Redesigning a minibinder for a bacterial thiamine-binding protein domain

The target is a bacterial thiamine-binding protein domain-containing protein: MKVIVDLCVVPIDVGVSVSKYVAECQKVLQDAGLEHQLHAYGTNIEGEWDDVFAAIKRCHERVHALGAPRITTTIKVGTRTDREQSMQDKIDSVTESRP

The starting design is a 79-residue minibinder: GDDDDDDDDEEYTFTIESDARDVDPAALEPGSVYVIEGGLGYIIRAASSTGPALAALLRMVRAMFPPEEIDEQIVVEAN

Co-folded model of the target and the binder:
Amino acid sequence: MKVIVDLCVVPIDVGVSVSKYVAECQKVLQDAGLEHQLHAYGTNIEGEWDDVFAAIKRCHERVHALGAPRITTTIKVGTRTDREQSMQDKIDSVTESRP
Amino acid sequence: GDDDDDDDDEEYTFTIESDARDVDPAALEPGSVYVIEGGLGYIIRAASSTGPALAALLRMVRAMFPPEEIDEQIVVEAN
Repeated sequence: MKVIVDLCVVPIDVGVSVSKYVAECQKVLQDAGLEHQLHAYGTNIEGEWDDVFAAIKRCHERVHALGAPRITTTIKVGTRTDREQSMQDKIDSVTESRP
Repeated sequence: GDDDDDDDDEEYTFTIESDARDVDPAALEPGSVYVIEGGLGYIIRAASSTGPALAALLRMVRAMFPPEEIDEQIVVEAN
């Protein structure tokens, strides 16, 4: 099943900057071969359900390995059961509907 | 684009709190899943407690935590 996900991983009780944790998550997604796009409030990810969530699990492991003692994550999941849909197709739909 | 809001698209929102081992599992809200894996505790919840949202939650948990790798799992049913 194909999914489009908006992932927001927030490490808790970490030092001055979260940028290294975000960069590590981006690396995990790239190594998994997943289409992804960083934005102001998280990361959009596209792929097969099992591949996407396995990679998200690895993000948590990597962030904890970098020293984050706690993580709070929000995941918004969109599925389409009648056909595959890419992030680009979804973006184009919204763009056409906007003035 | 051609979506008129009566299609078969599904949307879910989940939250995960990792390294929540100091959380009492008995105090978990209905519709929560608590997983211990790799020495860490995970609390996973769906934003809504509808049947489809809880089914999607469990599907996500199975994808994130293969059953053969889990040390402990507690599912708090919605009712």

All structures and outcomes described here are computed predictions, and none has been checked by experiment.

What does D19Y/A20R do to a binder loop where Asp19 rests against target Arg70 and Ala20 has no lasting contact? Predicted binding is unchanged, so the starting design remains the incumbent, the best so far. Arg20 forms a backbone hydrogen bond with target Pro69, but Tyr19 only grazes the target, so gain and loss may cancel.

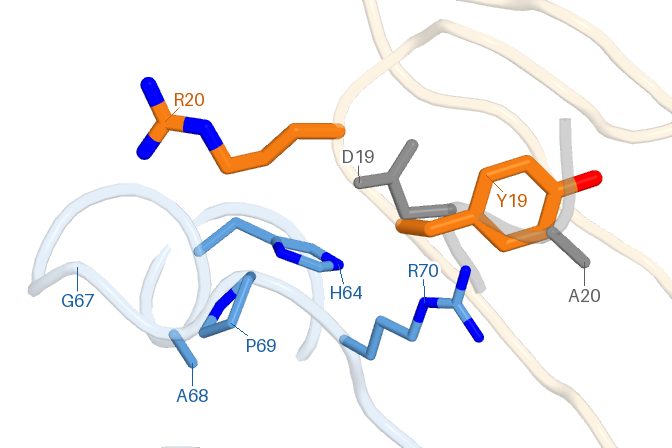
D19Y/A20R near target His64, Pro69 and Arg70, with old side chains in gray, new ones in orange and target residues in blue. Each close-up shows one of several predicted models, with close polar atoms joined by dashes; the description keeps to bonds found in a majority of the models.

How does A20R/E77P fare, given that neither loop residue steadily touches the target? It ranks about level with the incumbent. Arg20 merely brushes target Pro69 and Pro77 finds no partner, so the pair seems to add little.

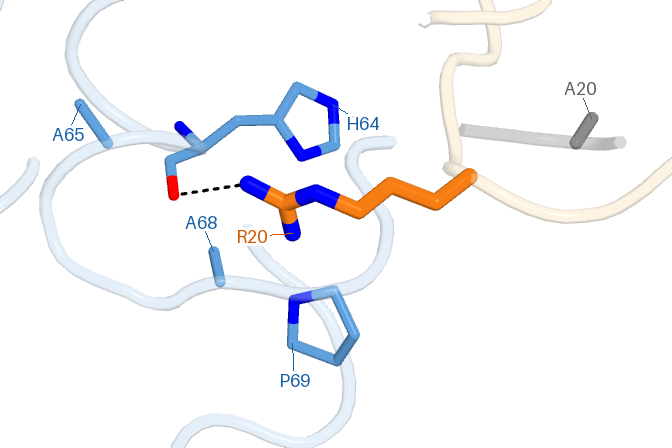
A20R near target His64 and Pro69, with the old binder laid onto the new pose.

Binder Asp9 skims target Thr79 and Arg80, Thr13 in the first strand skims target Thr74 through Lys76, and Asp19 meets target Arg70. What follows from D9S/T13Y/D19E? The ranking hardly moves. Tyr13 lies against target Lys76 and Glu19 forms a salt bridge with Arg70, but binder Arg59 loses its backbone hydrogen bond to target Trp49, perhaps offsetting these gains.

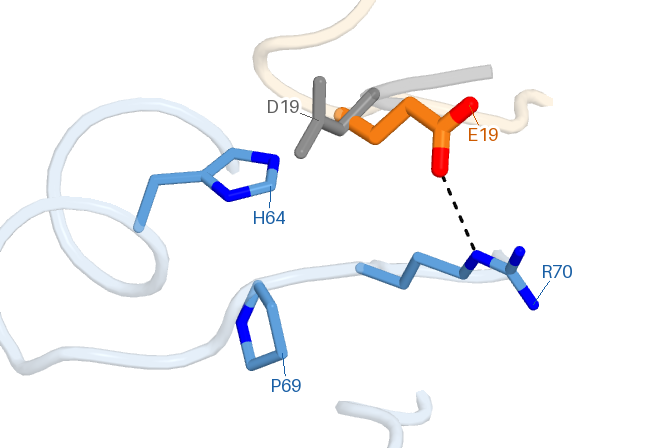
D19E beside target His64, Pro69 and Arg70.

What about Y12Q/D19E/R59G, where first-strand Tyr12 pairs its backbone with target Val77, Asp19 meets target Arg70, and Arg59 in the second helix leans on target Met1 and Trp49? Predicted binding is unchanged. Gln12 and Gly59 keep their backbone hydrogen bonds, and Glu19 still meets Arg70. Backbone bonds need no particular side chain, which may explain the tolerance.

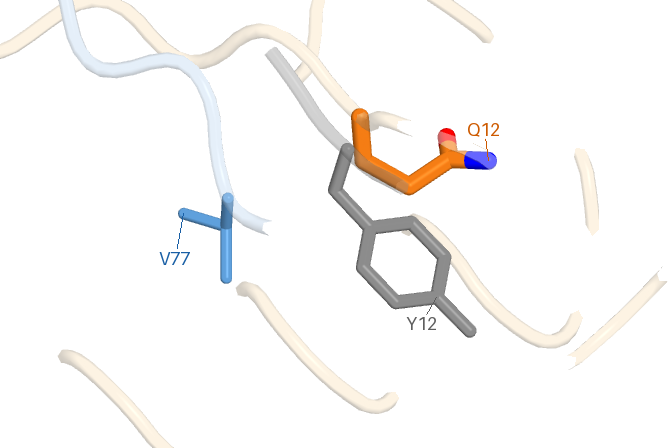
Y12Q opposite target Val77.

Glu37, in the binder's second strand, forms a salt bridge with target Lys57 but sits near the like-charged target Glu61. What happens with A20R/E37S/L54Q, whose other two positions lack steady contacts? The modelled interface improves, and this variant becomes the incumbent, carrying all three substitutions forward. Ser37 hydrogen-bonds to Lys57, binder Glu69 takes over the salt bridge, and binder Tyr42 shifts from Lys57 to target His60. Arg20 only grazes target Pro69, and helical Gln54 stays clear of the target. Since earlier variants with A20R were neutral, relief of repulsion from Glu61 is a plausible cause, though no substitution is isolated.

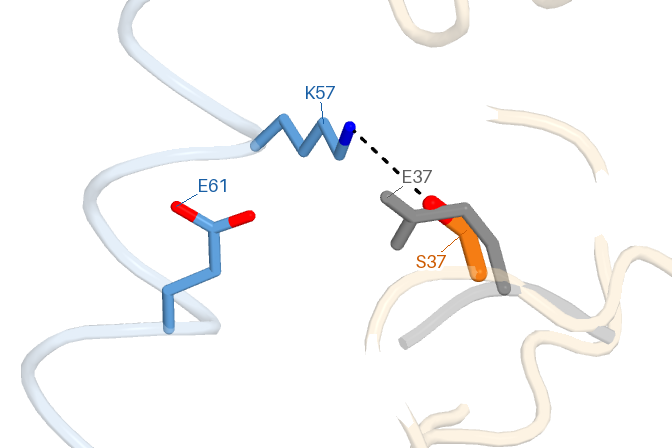
E37S near target Lys57 and Glu61.

Tyr42 in the binder's third strand now contacts target His60, loop residue Phe65 lies against target Lys57, and Asp7 has no steady partner. How does D7V/Y42T/F65D compare? It ranks lower. Thr42 only skims Lys57, and Val7 only skims target Thr81 and Asp82. Asp65 forms a salt bridge with Lys57, but binder Glu69 loses its own. The variant probably gives up aromatic packing merely to exchange one salt bridge for another.

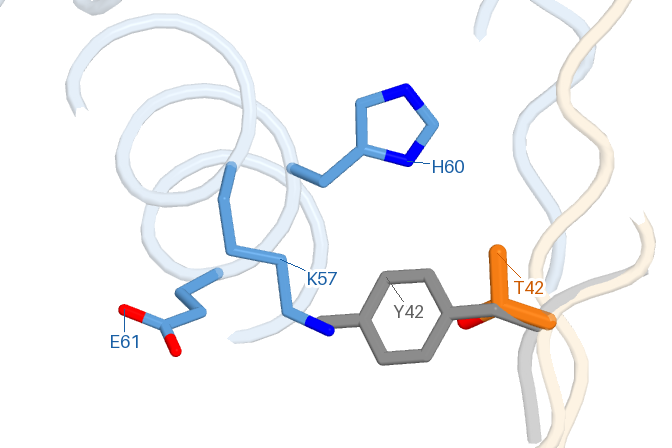
Y42T near target Lys57, His60 and Glu61.

Does E10R/D19Y matter, when first-strand Glu10 pairs its backbone with target Thr79 and Asp19 touches target Arg70? It scores level with the incumbent. Both new residues keep those contacts, suggesting that neither acid is essential. Added packing by binder Tyr12 and Phe14 brings no evident benefit.

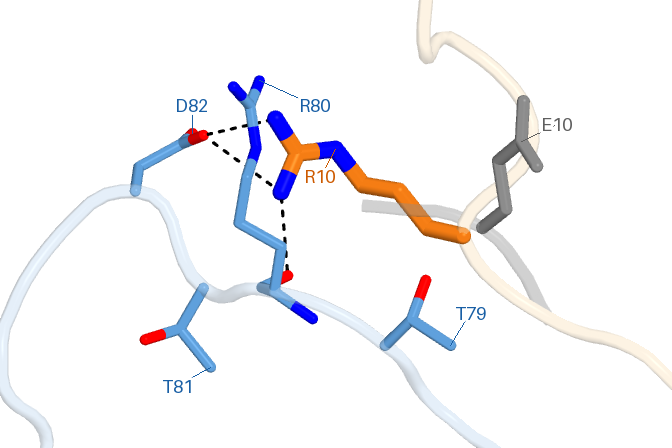
E10R beside target Thr79, Arg80, Thr81 and Asp82.

First-strand Ser18 hydrogen-bonds to target His60 and His64 and pairs with the backbone of target Ile71, while the binder's loop residue Arg21 lies near the like-charged target Arg70. What does S18L/R21W bring? Predicted binding is unchanged. Leu18 keeps the backbone pairing and nestles against both histidines and Ile71, and Trp21 rests on Arg70. Nonpolar packing may compensate for the lost hydrogen bonds.

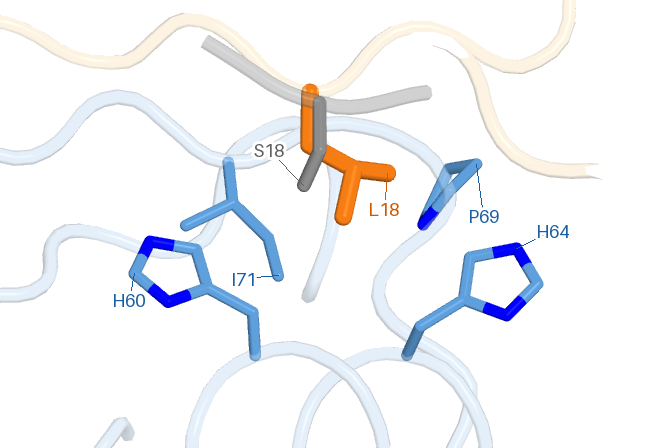
S18L among target His60, His64, Pro69 and Ile71.

Where does T15E/D19Y/Y42F land, given that first-strand Thr15 grazes target Thr72 and Thr73, Asp19 meets target Arg70, and Tyr42 meets target His60? It ranks alongside the incumbent. Glu15 remains peripheral, while Tyr19 and Phe42 retain the old partners. The hydroxyl of Tyr42 therefore looks dispensable.

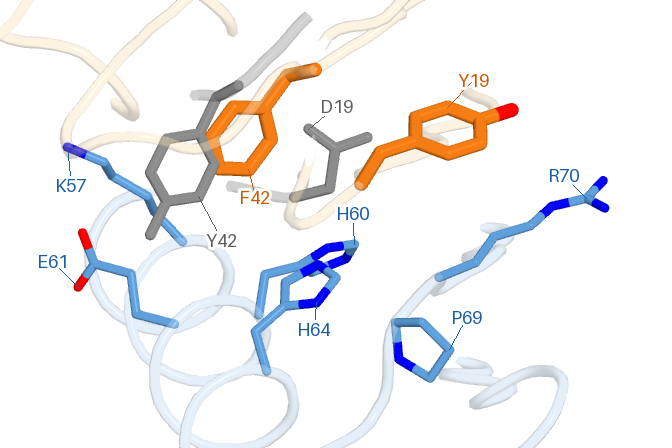
D19Y/Y42F with target Lys57, His60, Glu61, His64 and Arg70.

In the binder's loops, Asp8 has no steady contact and Arg20 brushes target Pro69. What is the effect of D8N/R20N? The ranking stays about the same. Asn8 hydrogen-bonds to target Thr81, and Asn20 makes a backbone bond with Pro69. Such loop bonds may gain little over bonds to water.

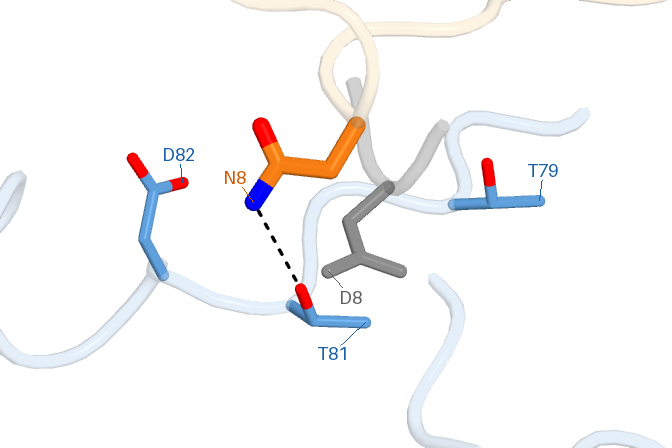
D8N near target Thr79, Thr81 and Asp82.

First-strand Phe14 pairs with target Ile75 and touches target Val77, binder Arg21 neighbors target Arg70, and binder Arg59 contacts target Trp49. How does F14W/R21S/R59M perform? Predicted binding is unchanged. Trp14 spreads across target Trp49, Phe53, Ile75 and Val77, Ser21 has no lasting contact, and Met59 stays on Trp49. This hydrophobic patch accommodates a larger ring, but the contacts do not explain why nothing is gained.

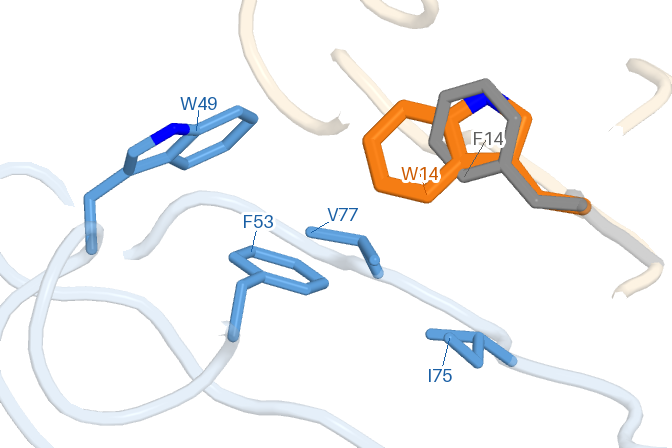
F14W against target Trp49, Phe53, Ile75 and Val77.

What comes of Y12W/S18L, replacing the tyrosine paired with target Val77 and the serine bonded to target His60 and His64? The variant roughly ties with the incumbent. Trp12 reaches target Trp49, Val77 and Thr79, and Leu18 again settles against the histidines. Both preserve their backbone pairing, which may matter more here than added bulk.

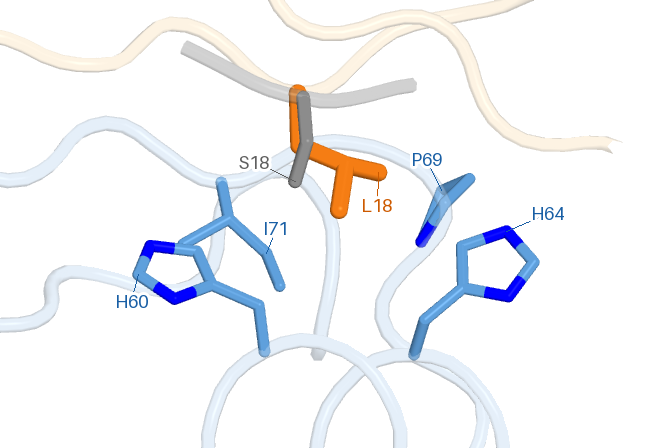
S18L beside target His60, His64 and Ile71.

Met60, in the binder's second helix, lies against target Phe53. What happens with Y12F/D19Y/M60L, which also alters the partners of target Val77 and Arg70? The modelled interface is neither better nor worse. All three positions keep their contacts, so leucine appears to be an adequate nonpolar stand-in for methionine.

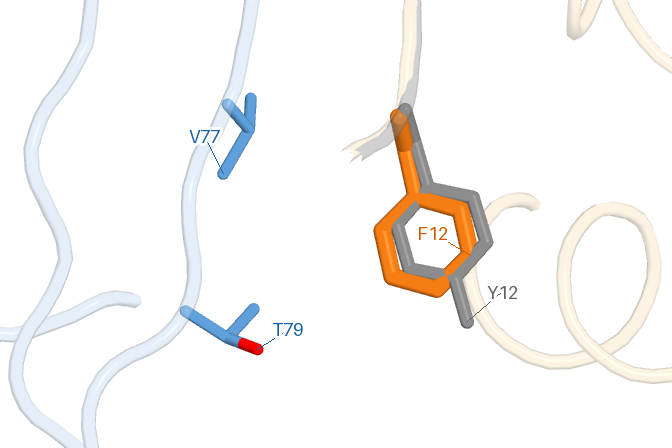
Y12F near target Val77 and Thr79.

How does D7E/F65Q fare, lengthening an unengaged loop acid and replacing the ring that rests on target Lys57? Predicted binding is unchanged. Glu7 stays unengaged, while Gln65 both lies along Lys57 and hydrogen-bonds to it. Lysine offers a hydrocarbon stem and a charged tip, which may be why either a ring or an amide suits it.

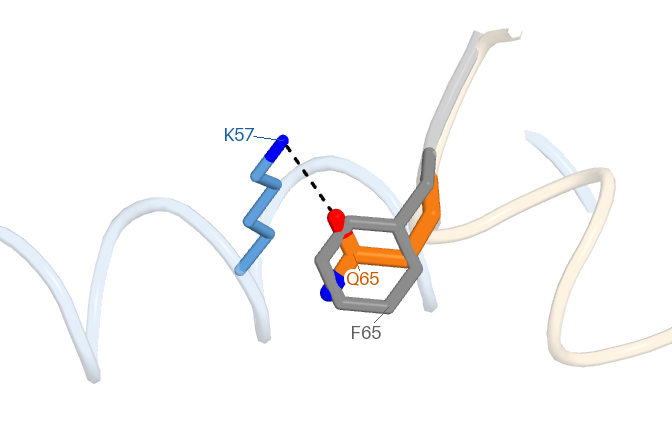
F65Q beside target Lys57.

And E10R/F65W, which changes the glutamate paired with target Thr79 and the phenylalanine on target Lys57? It scores above the incumbent and replaces it, so both substitutions carry forward. Arg10 keeps the pairing and adds a backbone hydrogen bond to Thr79, while Trp65 stays on Lys57. Elsewhere, binder Leu40 reaches target Glu61, and binder Asp19 leaves target Arg70 and bonds through its backbone to target His64. Firmer strand pairing and a broader ring could both help, but E10R was neutral alongside D19Y, and neither substitution is tested alone.

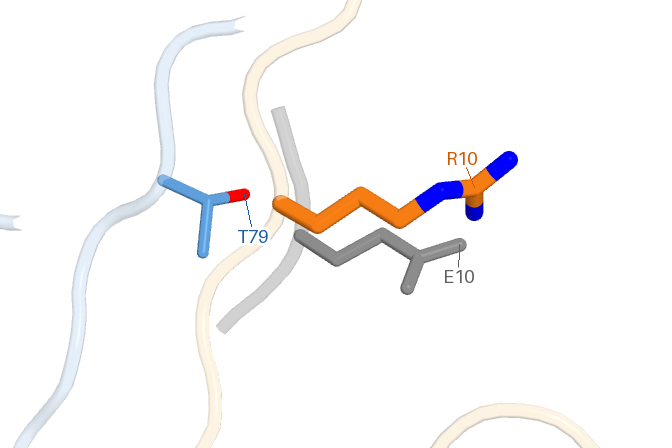
E10R opposite target Thr79.

Binder Ser18 now hydrogen-bonds to target His64 and pairs with target Ile71, while Ala56 in the second helix grazes target Trp49. What does S18E/A56D do? The modelled interface deteriorates. Glu18 holds Ile71 but loses His64, Asp56 presses against Trp49, and binder Asp19, Leu40 and Tyr42 each lose a contact with the target helix. Since leucine was tolerated at position 18, size alone is an unlikely cause. The cost may come from shielding either new charge from water.

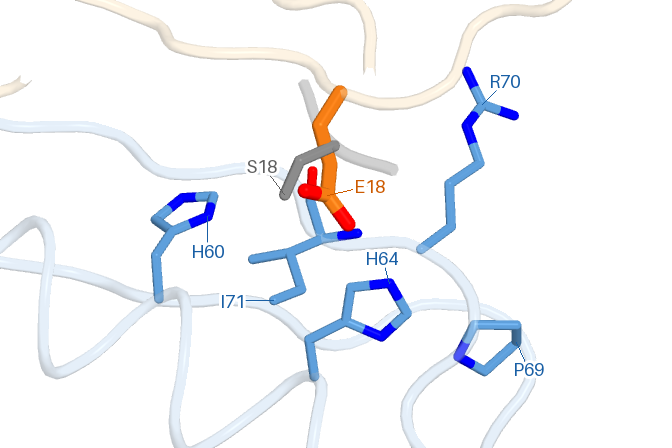
S18E among target His60, His64, Arg70 and Ile71.

What of T15E/A47R/W65F, where Thr15 skims target Thr73 and Thr74, loop residue Ala47 has no steady partner, and Trp65 lies on target Lys57? It ranks about the same. Each new residue behaves much like its predecessor, while binder Phe14 gains packing and Arg10 loses its pairing with target Thr79. That phenylalanine can return cautions against crediting the earlier gain to tryptophan alone.

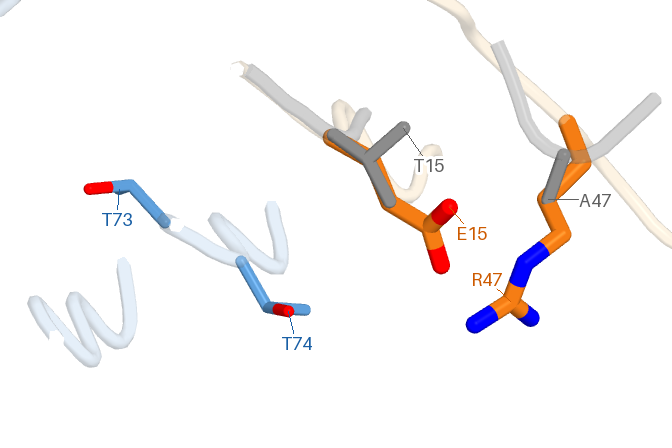
T15E/A47R with target Thr73 and Thr74.

In the binder's strands, Phe14 touches target Val77, Ile16 touches target His60, and Leu40 touches target Glu61 and His64. How does F14V/I16V/L40I turn out? Predicted binding is reduced. The backbone pairing survives, and Val16 and Ile40 keep their partners, but Val14 no longer reaches Val77. Thinner hydrophobic packing is the likely cause, although the three effects cannot be separated.

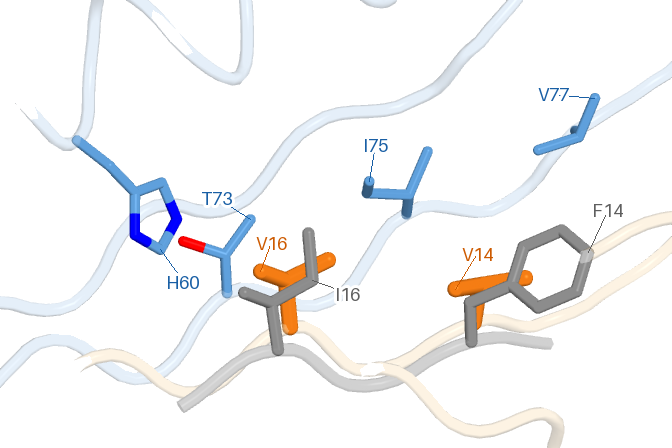
F14V/I16V against target His60, Thr73, Ile75 and Val77.

The best design overall carries E10R/A20R/E37S/L54Q/F65W, ranks higher than the start and has a confidently predicted interface: GDDDDDDDDREYTFTIESDRRDVDPAALEPGSVYVISGGLGYIIRAASSTGPAQAALLRMVRAMWPPEEIDEQIVVEAN

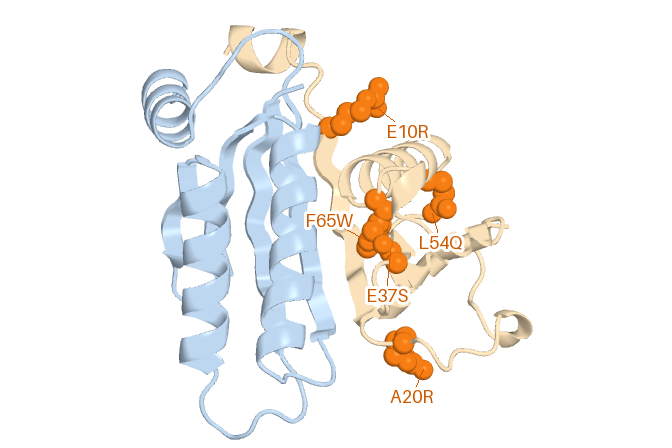
The whole final complex, with the target in pale blue, the binder in pale orange and side chains that differ from the start as orange spheres.

The predictions favor a binder that pairs a strand with the target's, with binder positions 10, 12, 14, 16 and 18 bonding through the backbone to target Thr79, Val77, Ile75, Thr73 and Ile71, respectively. Position 10 accepts glutamate or arginine, with arginine in the best design, and position 12 takes aromatics or glutamine. The preferred designs keep a large aromatic at 14, isoleucine at 16 and an uncharged residue at 18.

Against the target helix, the models favor leucine at binder position 40, an aromatic ring at 42, and nonpolar side chains at 60 and 64 to cover target Phe53. Around target Lys57, they favor a small neutral residue at binder position 37, a ring or glutamine at 65, and a salt bridge from binder Glu69. The combinations to avoid are acids at binder positions 18 and 56, smaller side chains at 14 and 16, and loss of the ring at 42 together with an aspartate at 65. Extra loop contacts with target Pro69, Arg70 or Thr81 bring little predicted benefit.